# Reading an antibody interface, substitution by substitution

The target was a winged helix-turn-helix transcriptional regulator from Cetobacterium, or possibly one domain of it: MIEVRYPFEMTFKIFKRKWSVLIIWELNQKKMRLSELGRILEGCNEKVLIETLDSLIEYDIVKKRCNNGYPKYVEYSLTTLGKMIVPILKEADDFGKKYIENLVSDL

The starting design was an antibody Fv with heavy and light variable domains: VH: EVQLVESGGGLVQPGGSLRLSCAASGFTVSDYGIHWVRQAPGKGLEWVGAISTGSDIINYADSVKGRFTISADTSKNTAYLQMNSLRAEDTAVYYCARDGGDDTDDWFAYWGQGTLVTVSS VL: DIQMTQSPSSLSASVGDRVTITCRASQVVLFQLAWYQQKPGKAPKLLIYAAILLESGVPSRFSGSGSGTDFTLTISSLQPEDFATYYCQQSRSSTWTFGQGTKVEIK

Predicted complex (target, then binder):
Amino acid sequence: MIEVRYPFEMTFKIFKRKWSVLIIWELNQKKMRLSELGRILEGCNEKVLIETLDSLIEYDIVKKRCNNGYPKYVEYSLTTLGKMIVPILKEADDFGKKYIENLVSDL
Amino acid sequence: EVQLVESGGGLVQPGGSLRLSCAASGFTVSDYGIHWVRQAPGKGLEWVGAISTGSDIINYADSVKGRFTISADTSKNTAYLQMNSLRAEDTAVYYCARDGGDDTDDWFAYWGQGTLVTVSS
Amino acid sequence: DIQMTQSPSSLSASVGDRVTITCRASQVVLFQLAWYQQKPGKAPKLLIYAAILLESGVPSRFSGSGSGTDFTLTISSLQPEDFATYYCQQSRSSTWTFGQGTKVEIK
């Protein structure tokens, strides 16, 4: 059952997994194979990466494309719905930049 | 402007082969997914298959898998549908359609005019 | 594969009527659904994408609603140019499928 008091809580459920936001951010740059995502997201083991992608696919934020034959070729990209998150992430990134600039200055 | 023009339709006997072309203009064919959709006379739309952006993923409907082959030639800015072992039920108008590429590849905003394929003794 | 079932198969309505066409998917497709209009002898025209978003240049009397498995196309005030056949289409699976179509006839 999905029952939320505030709609933004649904957004945070989508971001719940550690790597979700970073995956969305990277897939906005281009569609990627699993190995490309794994290389870029250092520290994210393959099992965690797959589980996070599966969660994003279940929310219809990421889609997985593959050929329906052999050998398997698998590619990940953002859905139309997933691309609607990107402006939100750009605003969050802008805030993060300002926070880092002031914190680094003091430290 | 963005255009898609199908060609190569015609009359063919059962068991025969035919190659359809989808000539693209106003965009580079490898930057988008190209889909083939057919419509038998008086019937609804049926997705036949697609070649994805960059030509790495090709998928077919079960009804044509093993008989039809989708390809693209970037130098000619053209996608192709090679149809082998044709059957009477393959008789249809064949459309090519472009998806949105990396931006929105779940739907078709651009369609060709269609080319008729008739499979008949 | 995901089967798409439209209802009704055909309908007749008067200019100014509110028209509702439904589409049901055999499996969850979330927001990966589009609606097309096709007039006799013409290629289909995209109306609605991502289940709910209006394509550029499409009149605002057209709207889409639903998610998951049950979807609706609504024409709020039918116009003479809306005489056509309407199709839903899912893009969730690697094999895309259309509904069987709904023919709208003007009385």
């Amino acid at each position: 059952m999905i029952e939320v008091r505030y709609p933004f809580e649904m957004t945070f459920k989508i971001f719940k997994r550690k790597w979700s936001v970073l995956i969305i951010w990277e897939l906005n740059q281009k569609k990627m194979r699993l190995s490309e995502l794994g290389r870029i997201l250092e520290g994210c083991n393959e099992k965690v990466l797959i589980e996070t992608l599966d969660s994003l696919i279940e929310y219809d934020i990421v889609k997985k494309r593959c050929n329906n034959g052999y050998p398997k070729y698998v590619e990940y990209s953002l859905t139309t719905l997933g691309k609607m998150i990107v402006p939100i992430l750009k605003e969050a990134d802008d805030f993060g930049k300002k926070y880092i600039e002031n914190l680094v200055s003091d430290l | 402007e963005v255009q898609l023009v199908e060609s190569g339709g015609g009359l063919v006997q059962p068991g025969g082969s035919l190659r359809l072309s989808c000539a693209a203009s106003g965009f580079t064919v490898s930057d988008y997914g190209i889909h083939w959709v057919r419509q038998a006379p008086g019937k609804g739309l049926e997705w036949v298959g697609a070649i994805s952006t960059g030509s790495d993923i090709i998928n077919y409907a079960d009804s044509v898998k093993g008989r039809f082959t989708i390809s693209a030639d970037t130098s000619k800015n053209t996608a192709y549908l090679q149809m082998n072992s044709l059957r009477a039920e393959d008789t249809a108008v064949y459309y090519c359609a472009r998806d949105g590429g990396d931006d929105t590849d779940d739907w078709f905003a651009y369609w060709g005019q269609g080319t008729l394929v008739t499979v008949s003794s | 594969d995901i089967q798409m079932t439209q209802s009704p198969s055909s309908l007749s309505a008067s200019v100014g009527d509110r028209v509702t066409i439904t589409c049901r998917a055999s499996q969850v497709v979330l927001f990966q659904l589009a609606w097309y209009q096709q007039k006799p002898g013409k290629a289909p025209k995209l109306l609605i994408y991502a289940a709910i978003l209006l394509e550029s240049g499409v009149p605002s009397r057209f709207s889409g609603s639903g998610s998951g498995t049950d979807f609706t196309l609504t024409i709020s005030s039918l116009q003479p140019e809306d005489f056509a056949t309407y199709y839903c289409q899912q893009s969730r699976s690697s094999t895309w499928t259309f509904g069987q179509g709904t023919k709208v006839e003007i009385k």

The site combined helix, strand and loop. The heavy chain covered target Lys63, Arg65 through Asn68, Tyr73 and Glu75, and reached Thr80 and Lys83. The light chain met target Asp60, Thr80 and Leu81. Numbering runs sequentially along each chain, without an antibody scheme.

All structures and binding outcomes here were computed, and none was measured. Each candidate was built on the running best and compared with it.

## 1. Heavy position 59

Changing heavy asparagine 59 to glycine made the modelled interface deteriorate sharply. In CDR-H2, the asparagine had hydrogen-bonded to the backbone of target Cys66 and Asn68 and rested against Asn67 and Asn68. Glycine has no side chain to offer that loop, which may explain why the complex could not be modelled reliably.

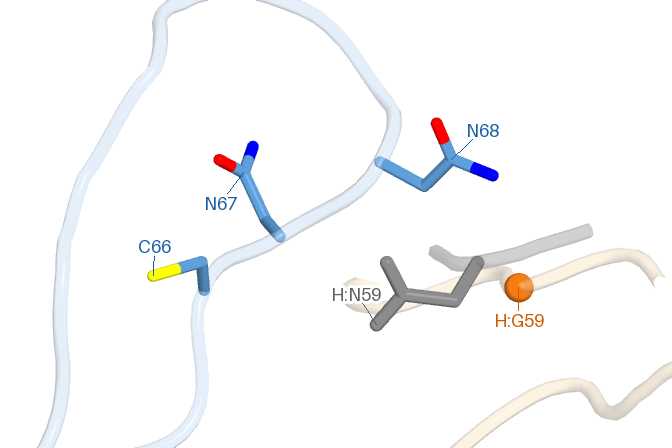
Heavy asparagine 59 to glycine near target Cys66, Asn67 and Asn68, with the old side chain gray, the new orange and the target blue. Here and below, any dashes link polar atoms that lie close in one sampled model; the text goes by what most predictions agree on, which may be fewer bonds.

## 2. Light position 32

With light glutamine 32 changed to histidine, predicted affinity was lower. This CDR-L1 glutamine had lain against target Asp60 and hydrogen-bonded to it. A shorter, stiffer histidine may reach the carboxylate less easily, but no dependable structure emerged to confirm that.

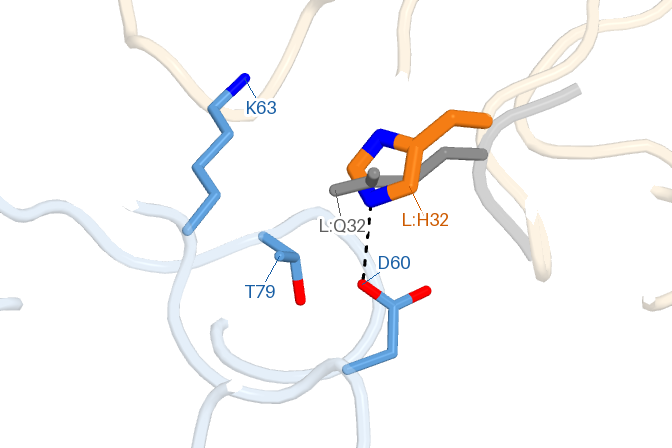
Light glutamine 32 to histidine, with target Asp60, Lys63 and Thr79.

## 3. Light position 31

Light phenylalanine 31 to tyrosine left predicted affinity about level. Both residues contacted target Leu81 and made a backbone hydrogen bond to Asp60, so the added hydroxyl brought no evident gain. Elsewhere, heavy Asp102 lost its bond to target Lys83, and heavy Asp105 its salt bridge to Arg65. Phenylalanine stayed.

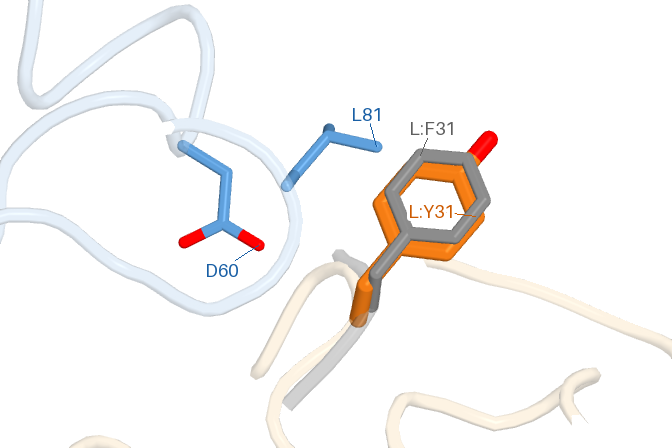
Light phenylalanine 31 to tyrosine beside target Asp60 and Leu81.

## 4. Light positions 30 and 53

Light leucine 30 to isoleucine, together with light leucine 53 to arginine, gave much lower predicted affinity. Leu30 had leaned on target Asp60, while Leu53 in CDR-L2 only grazed Thr80. The candidate's placement was uncertain, and the effects of altered branching and added charge could not be separated.

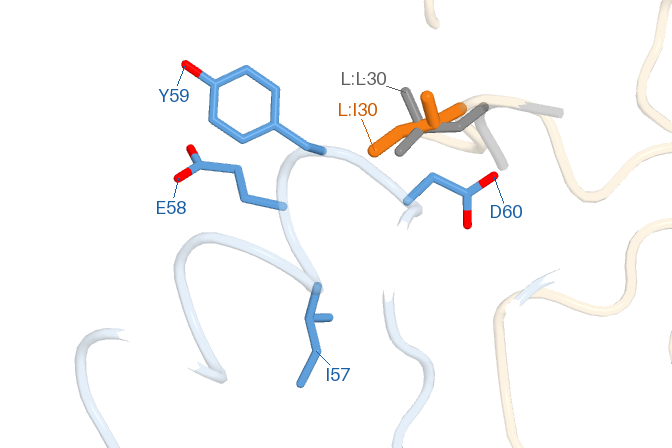
Light leucine 30 to isoleucine near target Ile57, Glu58, Tyr59 and Asp60.

## 5. Light positions 49 and 92

The substitutions were light tyrosine 49 to alanine and light arginine 92 to lysine, and the modelled interface deteriorated. Alanine gave up the framework tyrosine's contact with target Thr80. In CDR-L3, the arginine's salt bridge to target Asp60 gave way to a lysine hydrogen bond with the Ile57 backbone.

Light Gln32 also lost its bond to Asp60. New contacts from Gln32 to target Thr79 and from heavy Trp107 to Thr80 apparently did not compensate.

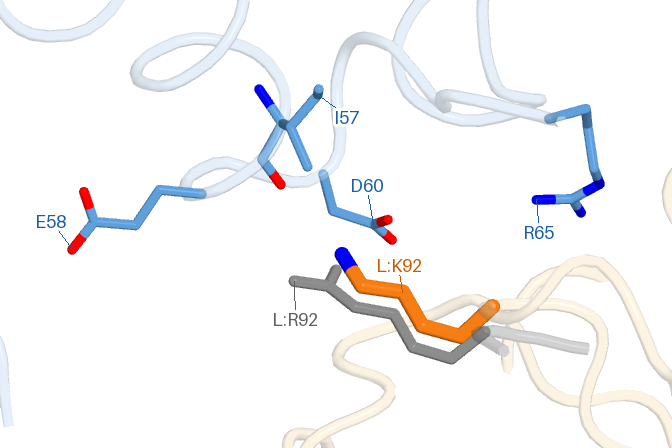
Light arginine 92 to lysine, with target Ile57, Glu58, Asp60 and Arg65.

## 6. Heavy position 59 and light position 49

Pairing heavy asparagine 59 to serine with light tyrosine 49 to phenylalanine lowered predicted affinity greatly. No trustworthy arrangement was found. Serine may be too short to bond with the backbone of target Cys66 and Asn68, consistent with the glycine result. Removing the hydroxyl from the ring beside target Thr80 could also have contributed.

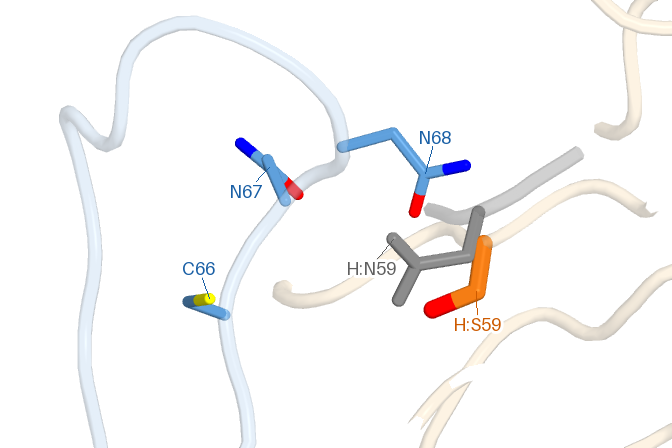
Heavy asparagine 59 to serine beside target Cys66, Asn67 and Asn68.

## 7. Heavy positions 102 and 105

Heavy aspartate 102 to glutamate and heavy aspartate 105 to serine together caused a steep deterioration of the modelled interface. In CDR-H3, Asp102 had bonded through its backbone to target Lys83, while Asp105 formed salt bridges with Lys63 and Arg65. Losing a negative charge at that basic patch was a plausible cause, though the substitutions were not tested separately and the new complex was poorly defined.

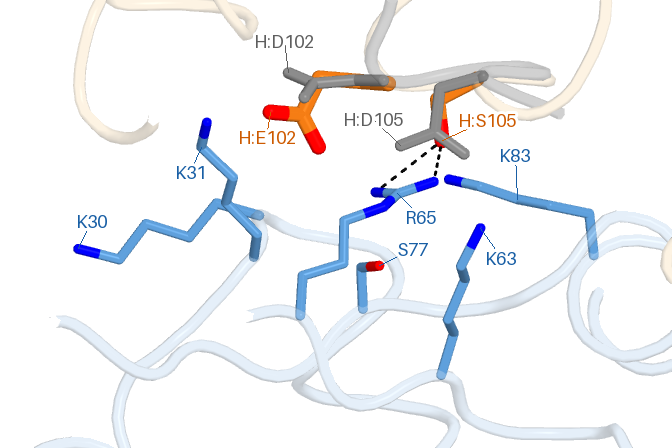
Heavy aspartate 105 to serine and aspartate 102 to glutamate, with target Lys30, Lys31, Lys63, Arg65, Ser77 and Lys83.

## 8. Light position 53

After light leucine 53 was changed to glycine, predicted affinity was far lower. The leucine's faint contact with target Thr80 hardly explained this, and the candidate yielded no reliable structure. Leucine might support the shape of CDR-L2, an inference that would also fit the earlier pair containing arginine here.

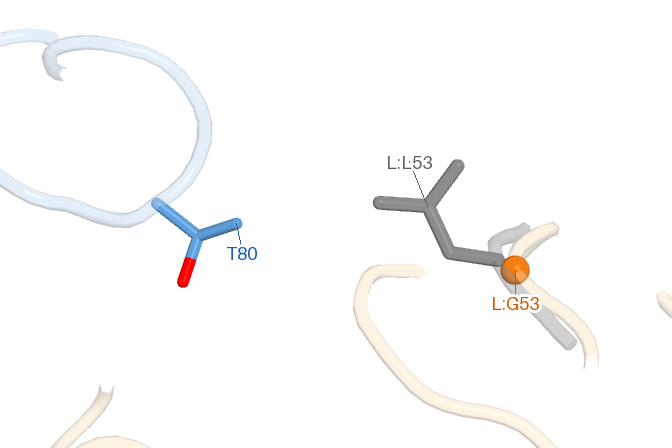
Light leucine 53 to glycine near target Thr80.

## 9. Heavy position 104 and light position 32

Heavy threonine 104 to aspartate, combined with light glutamine 32 to arginine, improved the modelled interface. Where threonine had simply rested on target Thr80, aspartate hydrogen-bonded to it. The arginine replaced glutamine's hydrogen bond to target Asp60 with a salt bridge and also contacted Thr79. It is longer than histidine and more reliably charged, which may suit this acidic partner.

There were possible costs: light Arg32 sat near the like charge of target Lys63, and light Arg92 lost its own bridge to Asp60. Neither substitution could be credited alone, and both entered the running best.

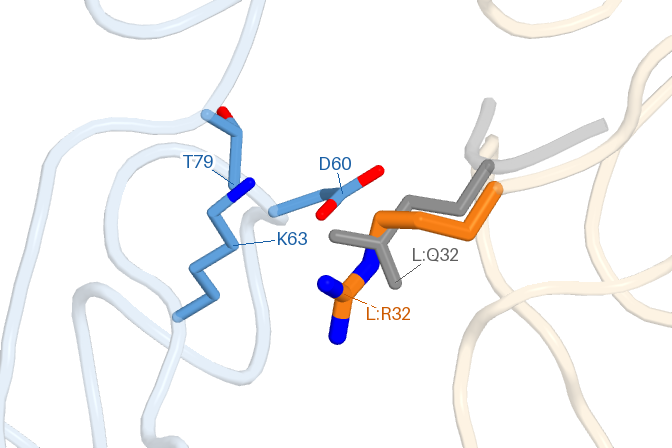
Light glutamine 32 to arginine, with target Asp60, Lys63 and Thr79.

## 10. Heavy position 52

Replacing heavy serine 52 with leucine raised predicted affinity. Serine had no persistent contact with the target, and leucine only brushed Arg65. So small a contact explained little, although a larger nonpolar side chain might fill space or steady CDR-H2. Leucine was carried forward.

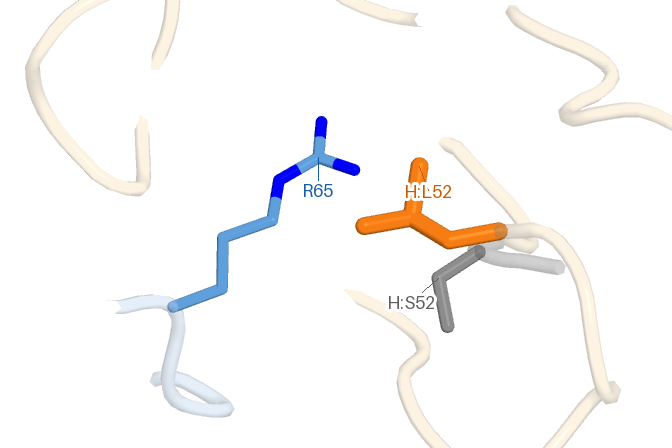
Heavy serine 52 to leucine near target Arg65.

## 11. Heavy position 54

Heavy glycine 54 to arginine made no appreciable difference to the modelled interface. Arginine formed a salt bridge with target Glu75, where glycine had made no lasting contact. An exposed charge pair may barely repay the cost of shedding water and fixing a flexible side chain. Glycine was retained.

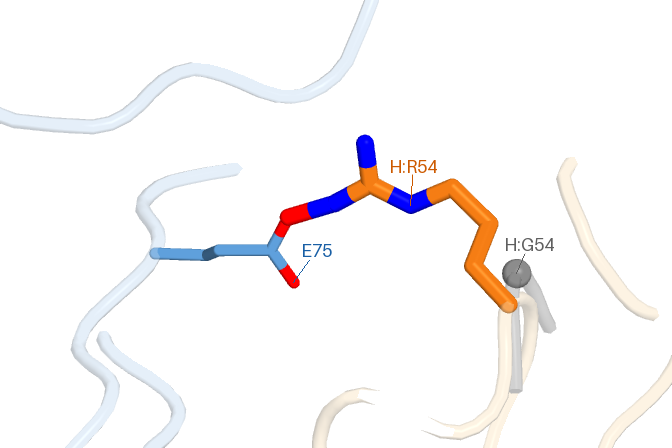
Heavy glycine 54 to arginine beside target Glu75.

## 12. Heavy position 52

When heavy leucine 52 was changed to asparagine, the modelled interface deteriorated. A glancing contact with target Arg65 became one with Lys31. Heavy Lys65 also lost its hydrogen bond to the target Asn68 backbone, and light Phe31 its packing against Asp60. Leucine had now outperformed both serine and asparagine, suggesting a preference for nonpolar bulk, and it stayed.

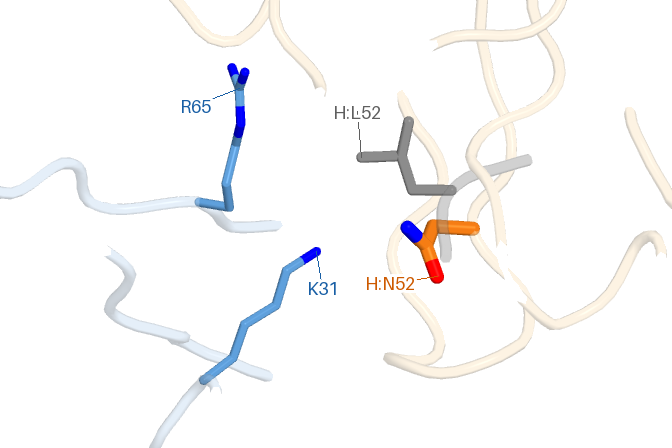
Heavy leucine 52 to asparagine, with target Lys31 and Arg65.

## 13. Light position 52

Light isoleucine 52 to phenylalanine gave higher predicted affinity. Isoleucine had not consistently reached the target, whereas the ring settled against Leu81, probably shielding more of that hydrophobic side chain from water. Heavy Trp107 also gained a hydrogen bond to target Thr80. This candidate became the running best.

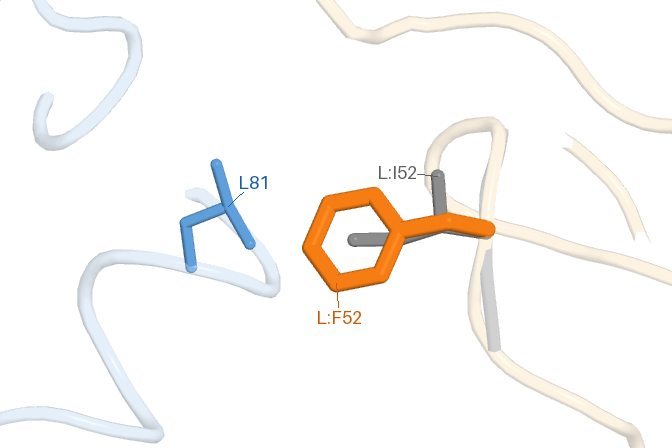
Light isoleucine 52 to phenylalanine beside target Leu81.

## 14. Heavy position 53

With heavy threonine 53 changed to glycine, predicted affinity was essentially unchanged. Threonine had skimmed target Lys31, and glycine made a backbone hydrogen bond to it. Greater loop flexibility may have offset that bond. The substitution was not kept.

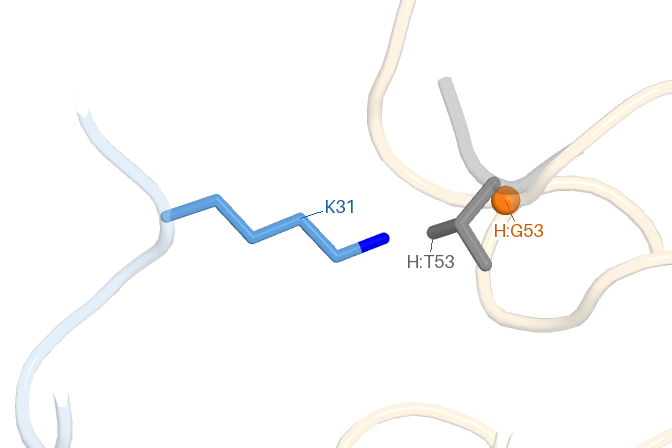
Heavy threonine 53 to glycine near target Lys31.

## 15. Light position 94

Changing light serine 94 to valine left the modelled interface comparable. Serine had marginal contact with target Cys66 and Asn68. Valine fitted against Asn68, and light Arg32 gained contact with target Lys63. Nonpolar contact with a polar loop residue may be worth little, and serine remained.

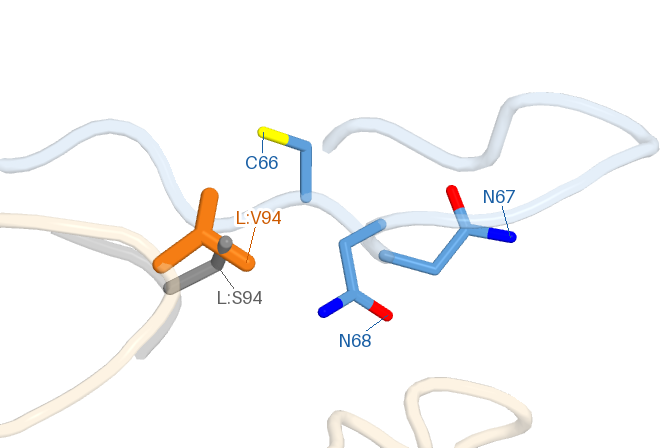
Light serine 94 to valine, with target Cys66, Asn67 and Asn68.

## 16. Heavy positions 57 and 104

Heavy isoleucine 57 to asparagine and heavy aspartate 104 to glutamine made predicted affinity much lower. Isoleucine had nestled among target Arg65, Cys66, Asn67, Tyr73 and Glu75, while asparagine only skirted Arg65 through Asn68. Glutamine lost the hydrogen bond to target Thr80, and heavy Asn59 lost its backbone bonds to Cys66 and Asn68.

New salt bridges, from heavy Asp102 to target Lys31 and heavy Asp103 to Lys83, did not rescue the candidate. Losing the isoleucine's fit may have loosened CDR-H2, but either substitution could have been responsible.

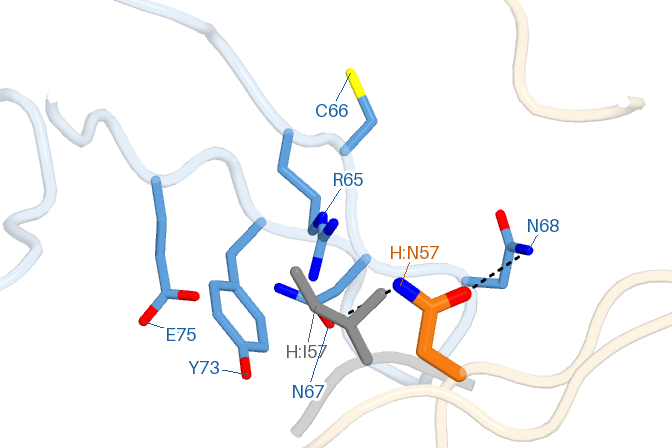
Heavy isoleucine 57 to asparagine, with target Arg65, Cys66, Asn67, Asn68, Tyr73 and Glu75.

## The resulting design and its target

Candidate 13 was the best overall. It carried heavy serine 52 to leucine, heavy threonine 104 to aspartate, light glutamine 32 to arginine and light isoleucine 52 to phenylalanine. Its predicted affinity was far higher than the starting design's, with moderate confidence in the modelled interface.

Its sequences were: VH: EVQLVESGGGLVQPGGSLRLSCAASGFTVSDYGIHWVRQAPGKGLEWVGAILTGSDIINYADSVKGRFTISADTSKNTAYLQMNSLRAEDTAVYYCARDGGDDDDDWFAYWGQGTLVTVSS VL: DIQMTQSPSSLSASVGDRVTITCRASQVVLFRLAWYQQKPGKAPKLLIYAAFLLESGVPSRFSGSGSGTDFTLTISSLQPEDFATYYCQQSRSSTWTFGQGTKVEIK

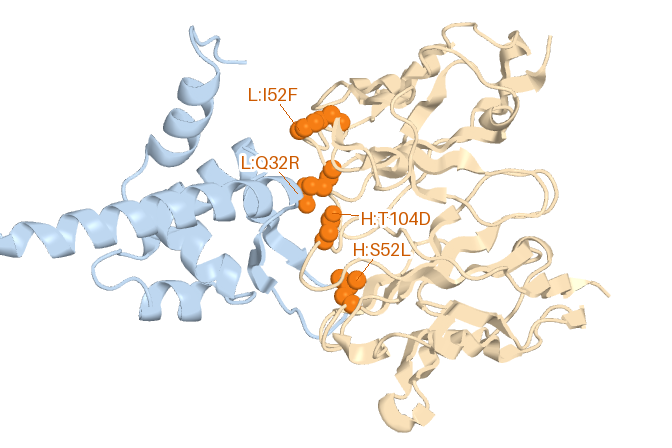
The whole final complex, with the target pale blue, the binder pale orange and side chains that differ from the start as orange spheres.

The predictions favored matching each patch of this target. The stretch from Arg65 to Asn68 suited nonpolar isoleucine at heavy 57 and asparagine at heavy 59 to bond with its backbone, with leucine nearby at heavy 52. Basic target Lys31, Lys63 and Arg65 were met by acids at heavy 105 and 106.

Target Asp60 suited a long, positive side chain at light 32, and Thr80 suited hydrogen-bonding partners at heavy 104 and 107, although the substitutions at 32 and 104 improved the model only as a pair. Target Leu81 favored aromatic rings at light 31 and 52. Light Tyr49 lay against target Thr80, and light Leu53 ended up against Met84.

The predictions argued against glycine at heavy 59 or light 53, histidine at light 32 and small polar residues at heavy 52. More tentatively, from paired substitutions, they disfavored making heavy 57 polar or removing the charge at heavy 105. Extra contacts at the rim were not, by themselves, enough to raise predicted affinity.